The target was a bacterial carrier domain-containing protein, or possibly one domain of it. Its binding site spanned helices and adjoining loops, with hydrophobic side chains flanked by acidic ones.

Target sequence: MSTLEHIKALLDSALGLNGRAQHFDRSTPLLGGVPELDSMAVVSLINEMEEQFDIVIDDDDVSAETFETVGALVDFVEHKNGA

Starting 71-residue minibinder: SAEEIVEEILRKAEIALRAGRGALLRIAAPDATPEEVLEKIRRRARELGLEEFVRRYAPRFALAWRRRFGQ

Nothing was measured in a laboratory: every structure was predicted, and every effect was judged by computation. Each step modified the parent, meaning the best design so far. Residues belong to the binder unless marked as the target's.

## Step 1: p.Leu25Met + p.Phe53Ile

Leu25, in helix 2, touched target Ser39 and Val43 and made a backbone hydrogen bond to that serine. Phe53, in helix 4, lay against target Met40. The variant was predicted to bind far less tightly than the parent. No reliable complex emerged, so disturbed hydrophobic packing at either position was only a possible cause.

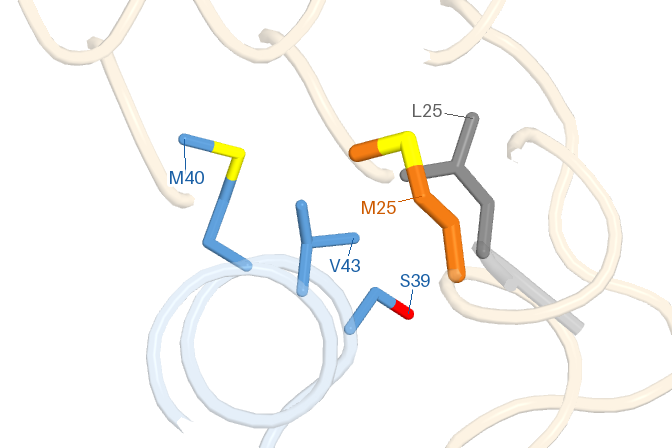
Substitution p.Leu25Met near target Ser39, Met40 and Val43, with the old side chain gray, the new one orange and target residues blue. These views use one predicted model apiece and draw its polar contacts as dashes; the text follows the consensus of the predictions, so the two can differ.

## Step 2: p.Ile27Phe + p.Arg60Glu

Ile27, in helix 2, nestled among target Val42, Val62 and Phe67, while Arg60, in helix 4, met target Ser44 and Asn47. So edited, the binder was expected to bind much less strongly. It could not be placed confidently, and either the added bulk or the charge reversal might have been responsible.

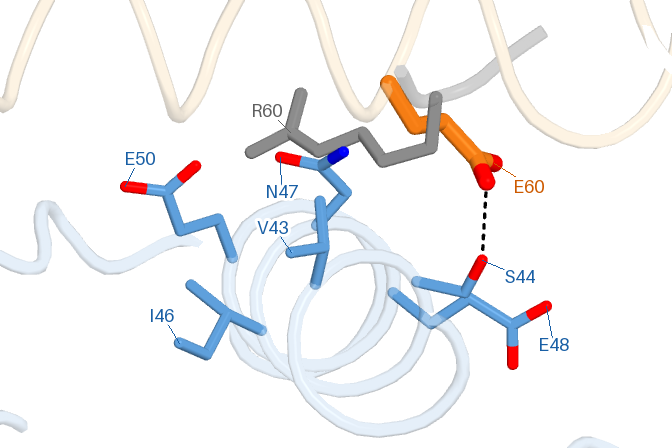
Substitution p.Arg60Glu near target Ser44, Asn47 and Glu50.

## Step 3: p.Arg60Ser

Serine replaced the long arginine resting on target Ser44 and Asn47. Predicted binding improved, and this variant became the parent. Ser60 still touched target Ser44 and added a backbone hydrogen bond to target Asn47, suggesting that a small residue let helix 4 sit more comfortably.

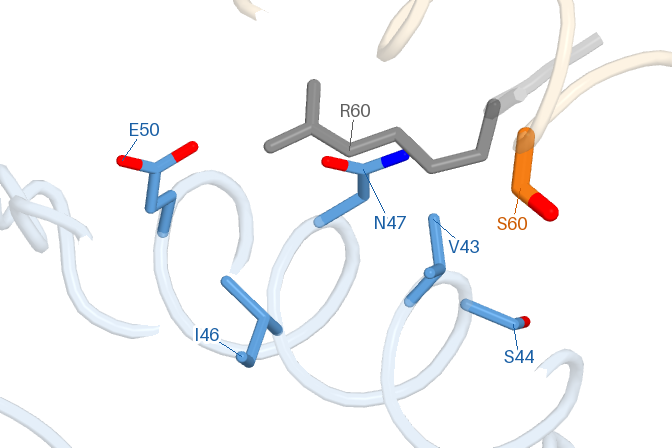
Substitution p.Arg60Ser near target Ser44 and Asn47.

## Step 4: p.Ala29Tyr + p.Val37Ile

Ala29, in a loop, had no consistent target contact, and Val37, in helix 3, only grazed target Ser39. The variant was predicted to bind more tightly than the parent, and both substitutions were kept. Tyr29 now lay against target Asp38, while Ile37 remained marginal. The ring's added packing was a plausible explanation, but neither substitution was tested alone.

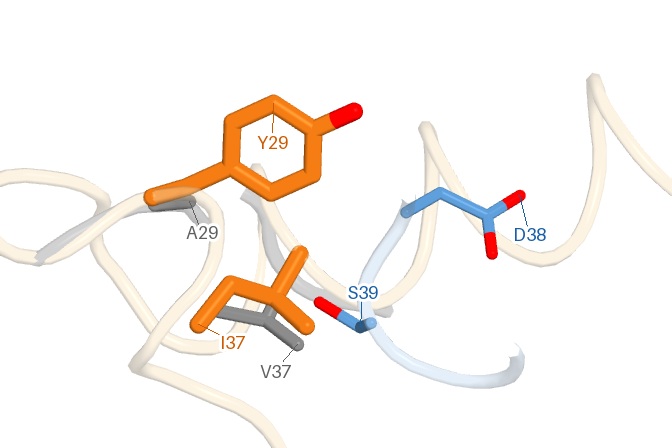
Substitutions p.Ala29Tyr + p.Val37Ile near target Asp38 and Ser39.

## Step 5: p.Leu25Pro

Proline replaced the leucine that touched target Val43 and hydrogen-bonded to target Ser39. With this substitution, the binder was expected to bind far less strongly. No dependable arrangement was found. Proline lacks an amide hydrogen and strains helices, so it may have disrupted the backbone bond as well as the packing.

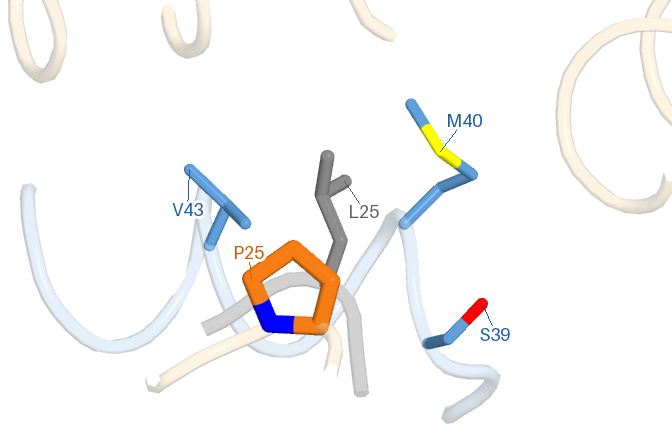
Substitution p.Leu25Pro near target Ser39, Met40 and Val43.

## Step 6: p.Leu63Arg

Leu63, in helix 4, leaned on target Asn47. Modelled binding was impaired. Arg63 instead formed a salt bridge with target Glu51, which perhaps did not repay the lost packing and the cost of immobilizing a flexible, well-hydrated side chain.

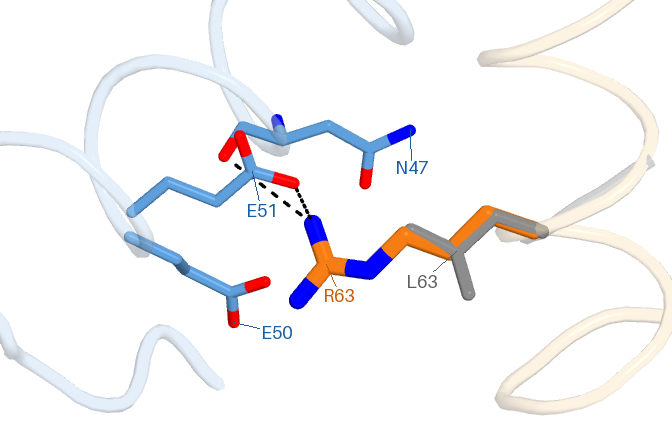
Substitution p.Leu63Arg near target Asn47, Glu50 and Glu51.

## Step 7: p.Ser60Ala

Ser60 touched target Ser44 and made a backbone hydrogen bond to target Asn47. Taken alone, the alanine variant was predicted to bind about as tightly as the parent, which kept its place. Both contacts survived, implying that small size mattered more than the hydroxyl.

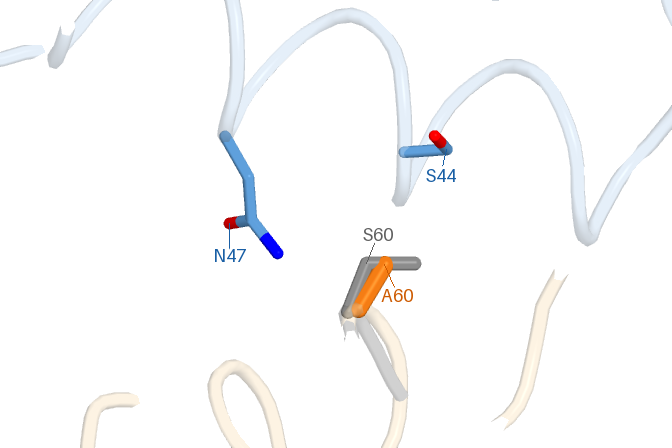
Substitution p.Ser60Ala near target Ser44 and Asn47.

## Step 8: p.Ile27Phe

In this parent, Ile27 contacted target Val42, Val62, Ser63 and Phe67. Given phenylalanine here, the binder was expected to bind much less strongly. The complex was uncertain, but the ring was probably too bulky for this hydrophobic patch. This substitution could therefore have sufficed to cause the loss in step 2.

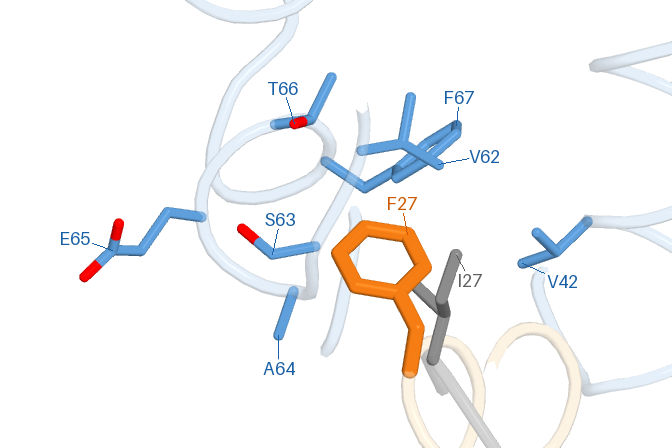
Substitution p.Ile27Phe, overlaid on the parent's pose, near target Val42, Val62, Ser63 and Phe67.

## Step 9: p.Ser60Thr + p.Phe61Glu

Ser60 engaged target Ser44 and Asn47, and its neighbor Phe61 pressed against target Met40. Computed binding was severely impaired. Neither new residue held a steady contact, Ala23 left target Asp59, and Trp65 now met target Met40. Putting a charge beside that methionine may have displaced the binder, although threonine's branching could also have contributed.

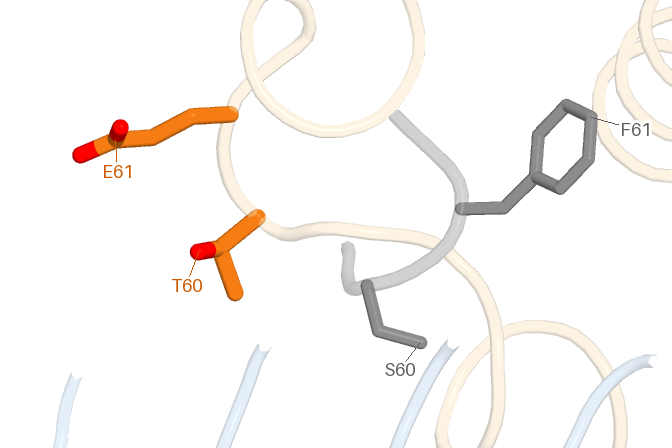
Substitutions p.Ser60Thr + p.Phe61Glu, with the parent binder overlaid on the new pose.

## Step 10: p.Ile37Asn + p.Phe61Val

Ile37 brushed target Ser39, and Phe61 helped cover target Met40. The variant was predicted to bind far less tightly than the parent. It gave no trustworthy complex. Valine may have been too short to replace the ring, or polar asparagine may have unsettled helix 3.

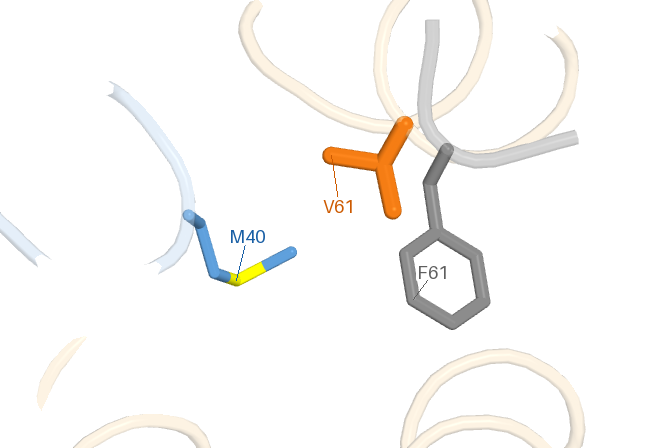
Substitution p.Phe61Val near target Met40.

## Step 11: p.Arg56Val

Arg56, in helix 4, hydrogen-bonded to the backbone of target Leu15. With valine there, the binder was expected to bind much less strongly. Its placement became unclear. Valine's side chain cannot make that bond and suits helices poorly, and either shortcoming could have mattered.

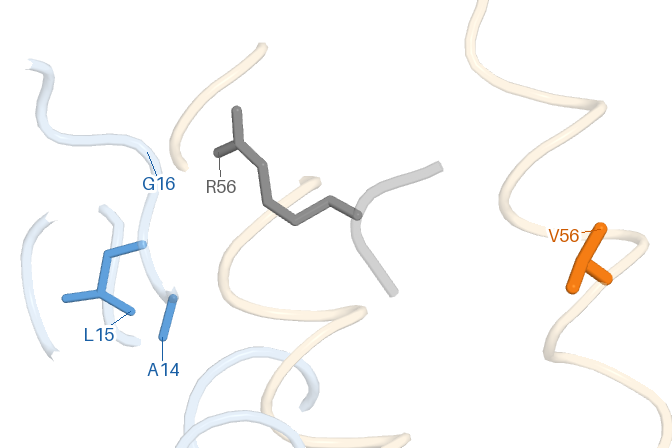
Substitution p.Arg56Val, overlaid on the parent's pose, near target Ala14, Leu15 and Gly16.

## Step 12: p.Ala23Lys + p.Ala64Phe

Ala23, in helix 2, touched target Asp59, while Ala64, in helix 4, scarcely reached target Val43 and Asn47. Predicted binding improved, making this the new parent. Lys23 kept the contact and hydrogen-bonded to the backbones of target Asp59 and Val62, while Phe64 settled on target Val43. Ser60 took over from Leu63 in packing against target Asn47, and Arg68 lost its bonds to target Glu50 and Ile57. Either longer side chain, or both, may have outweighed those losses by reaching underused surface.

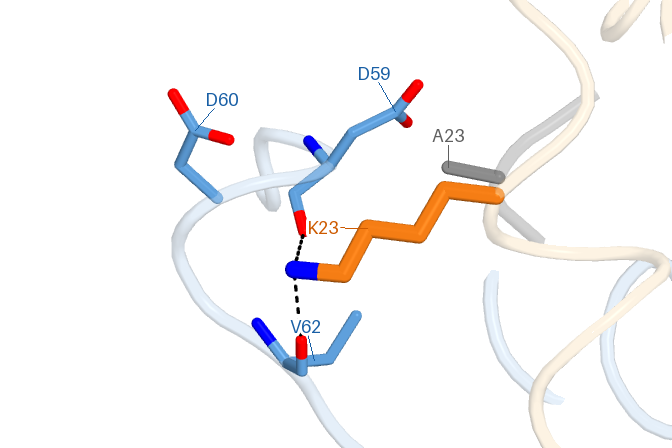
Substitution p.Ala23Lys near target Asp59, Asp60 and Val62.

## Step 13: p.Tyr57Ile

Tyr57, in helix 4, spanned target Met40, Ala41 and Ser44. The isoleucine variant was predicted to bind less tightly than the parent. Ile57 reached only target Met40, which gained contact with Leu25 but lost Phe53, and Ser60 no longer rested on target Asn47. The broad ring apparently covered this surface better than a compact, branched side chain.

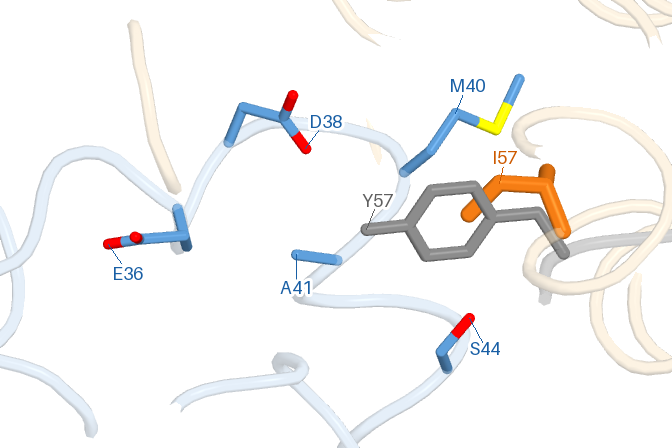
Substitution p.Tyr57Ile near target Met40, Ala41 and Ser44.

## Step 14: p.Ile41Tyr + p.Arg44Leu

In helix 3, Ile41 touched target Met40, while Arg44 lay along target Glu36 and Asp38, forming a salt bridge with the latter. So edited, the binder was expected to bind far less strongly. Tyr41 contacted target Ser39 and Met40, but Leu44 only skimmed target Asp38 and Met40. Ile9, Leu25 and Tyr29 each lost packing, although Ser60 gained a hydrogen bond to target Ser44. The missing salt bridge, crowding by tyrosine, or both could explain the decline.

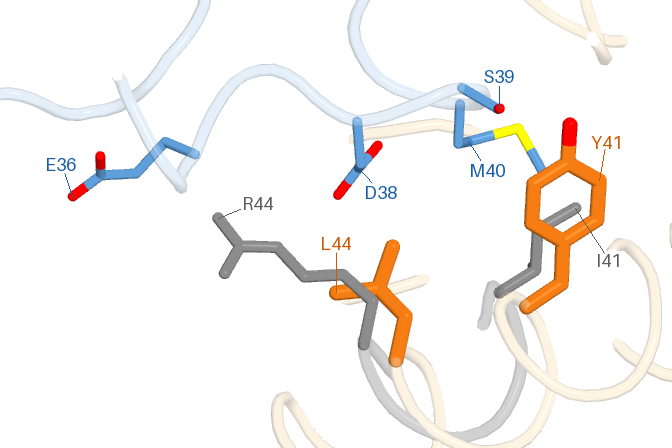
Substitutions p.Ile41Tyr + p.Arg44Leu near target Glu36, Asp38, Ser39 and Met40.

## Step 15: p.Leu25Ser + p.Arg67Phe

Leu25 sat against target Ser39 and Val43, and Arg67, in helix 4, formed a salt bridge with target Glu50. Modelled binding was greatly impaired. No convincing complex remained, perhaps because hydrophobic packing and a charge pair were removed together.

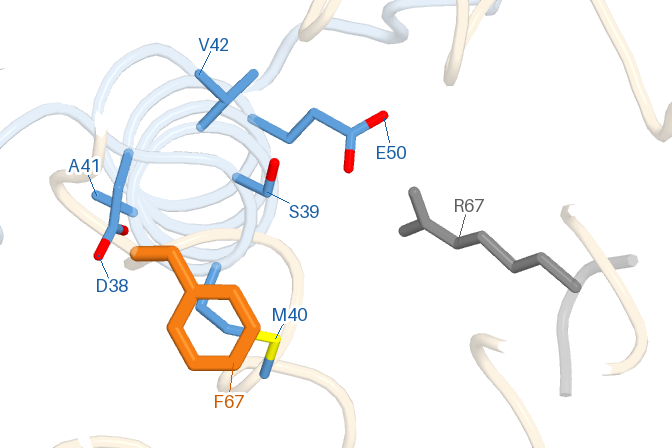
Substitution p.Arg67Phe, overlaid on the parent's pose, with target Asp38 through Val42 and Glu50.

## Step 16: p.Leu25Met + p.Arg67His

Methionine replaced the leucine on target Ser39 and Val43, and histidine replaced the arginine paired with target Glu50. The variant was predicted to bind less tightly than the parent. Met25 kept only the backbone bond to target Ser39, and His67 had no stable partner, so either loss could have counted. The milder decline than in step 1 hinted that p.Phe53Ile had contributed there, though the parents differed.

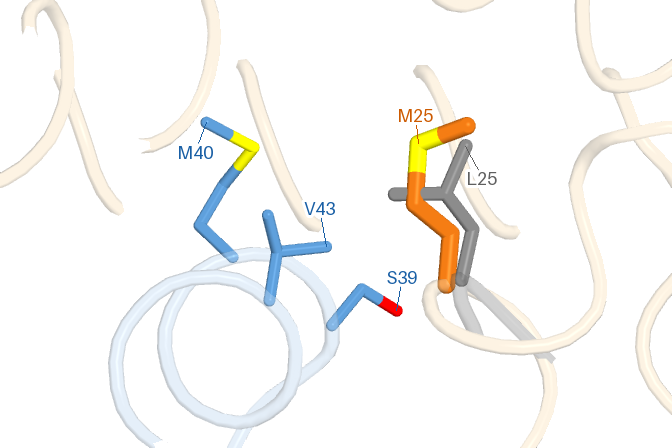
Substitution p.Leu25Met near target Ser39, Met40 and Val43.

## The best design and its interface

The step 12 variant ranked best, with far better predicted binding than the start. It carried p.Ala23Lys + p.Ala29Tyr + p.Val37Ile + p.Arg60Ser + p.Ala64Phe.

Final sequence: SAEEIVEEILRKAEIALRAGRGKLLRIAYPDATPEEILEKIRRRARELGLEEFVRRYAPSFALFWRRRFGQ

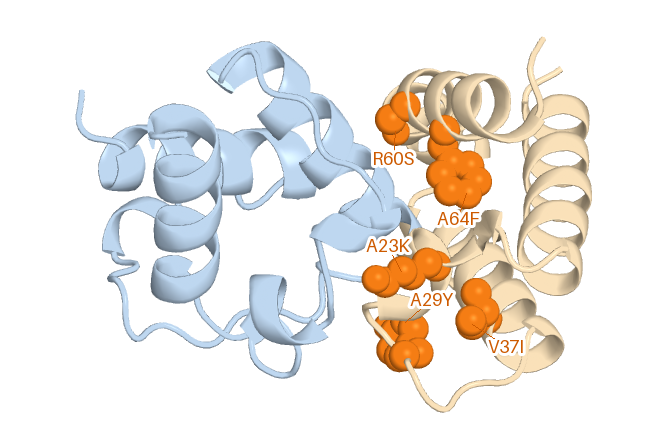
The final complex, with the target pale blue, the binder pale orange and side chains differing from the start as orange spheres.

The predictions favored a hydrophobic collar around target Met40, built from Ile9, Ile41 and the aromatic Phe53, Tyr57 and Phe61. Helix 2 supplied aliphatic packing, with Leu24 on target Ile46, Leu25 on target Ser39 and Val43, and Ile27 among target Val42, Val62 and Phe67. Ile9 and Leu24 were never varied. Around this core, Arg56 bonded to the target backbone, while Arg44, Arg67 and the untested Arg68 paired with target Asp38, Glu50 and Asp59, respectively.

They also favored a small residue, serine or alanine, at position 60, and rewarded Tyr29 with Ile37 and Lys23 with Phe64, tested only as pairs. Single substitutions argued against proline at 25, phenylalanine at 27, valine at 56, isoleucine at 57 and arginine at 63. Paired substitutions argued, less specifically, against replacing Leu25, removing the rings at 53 and 61, or giving up the salt bridges at 44 and 67.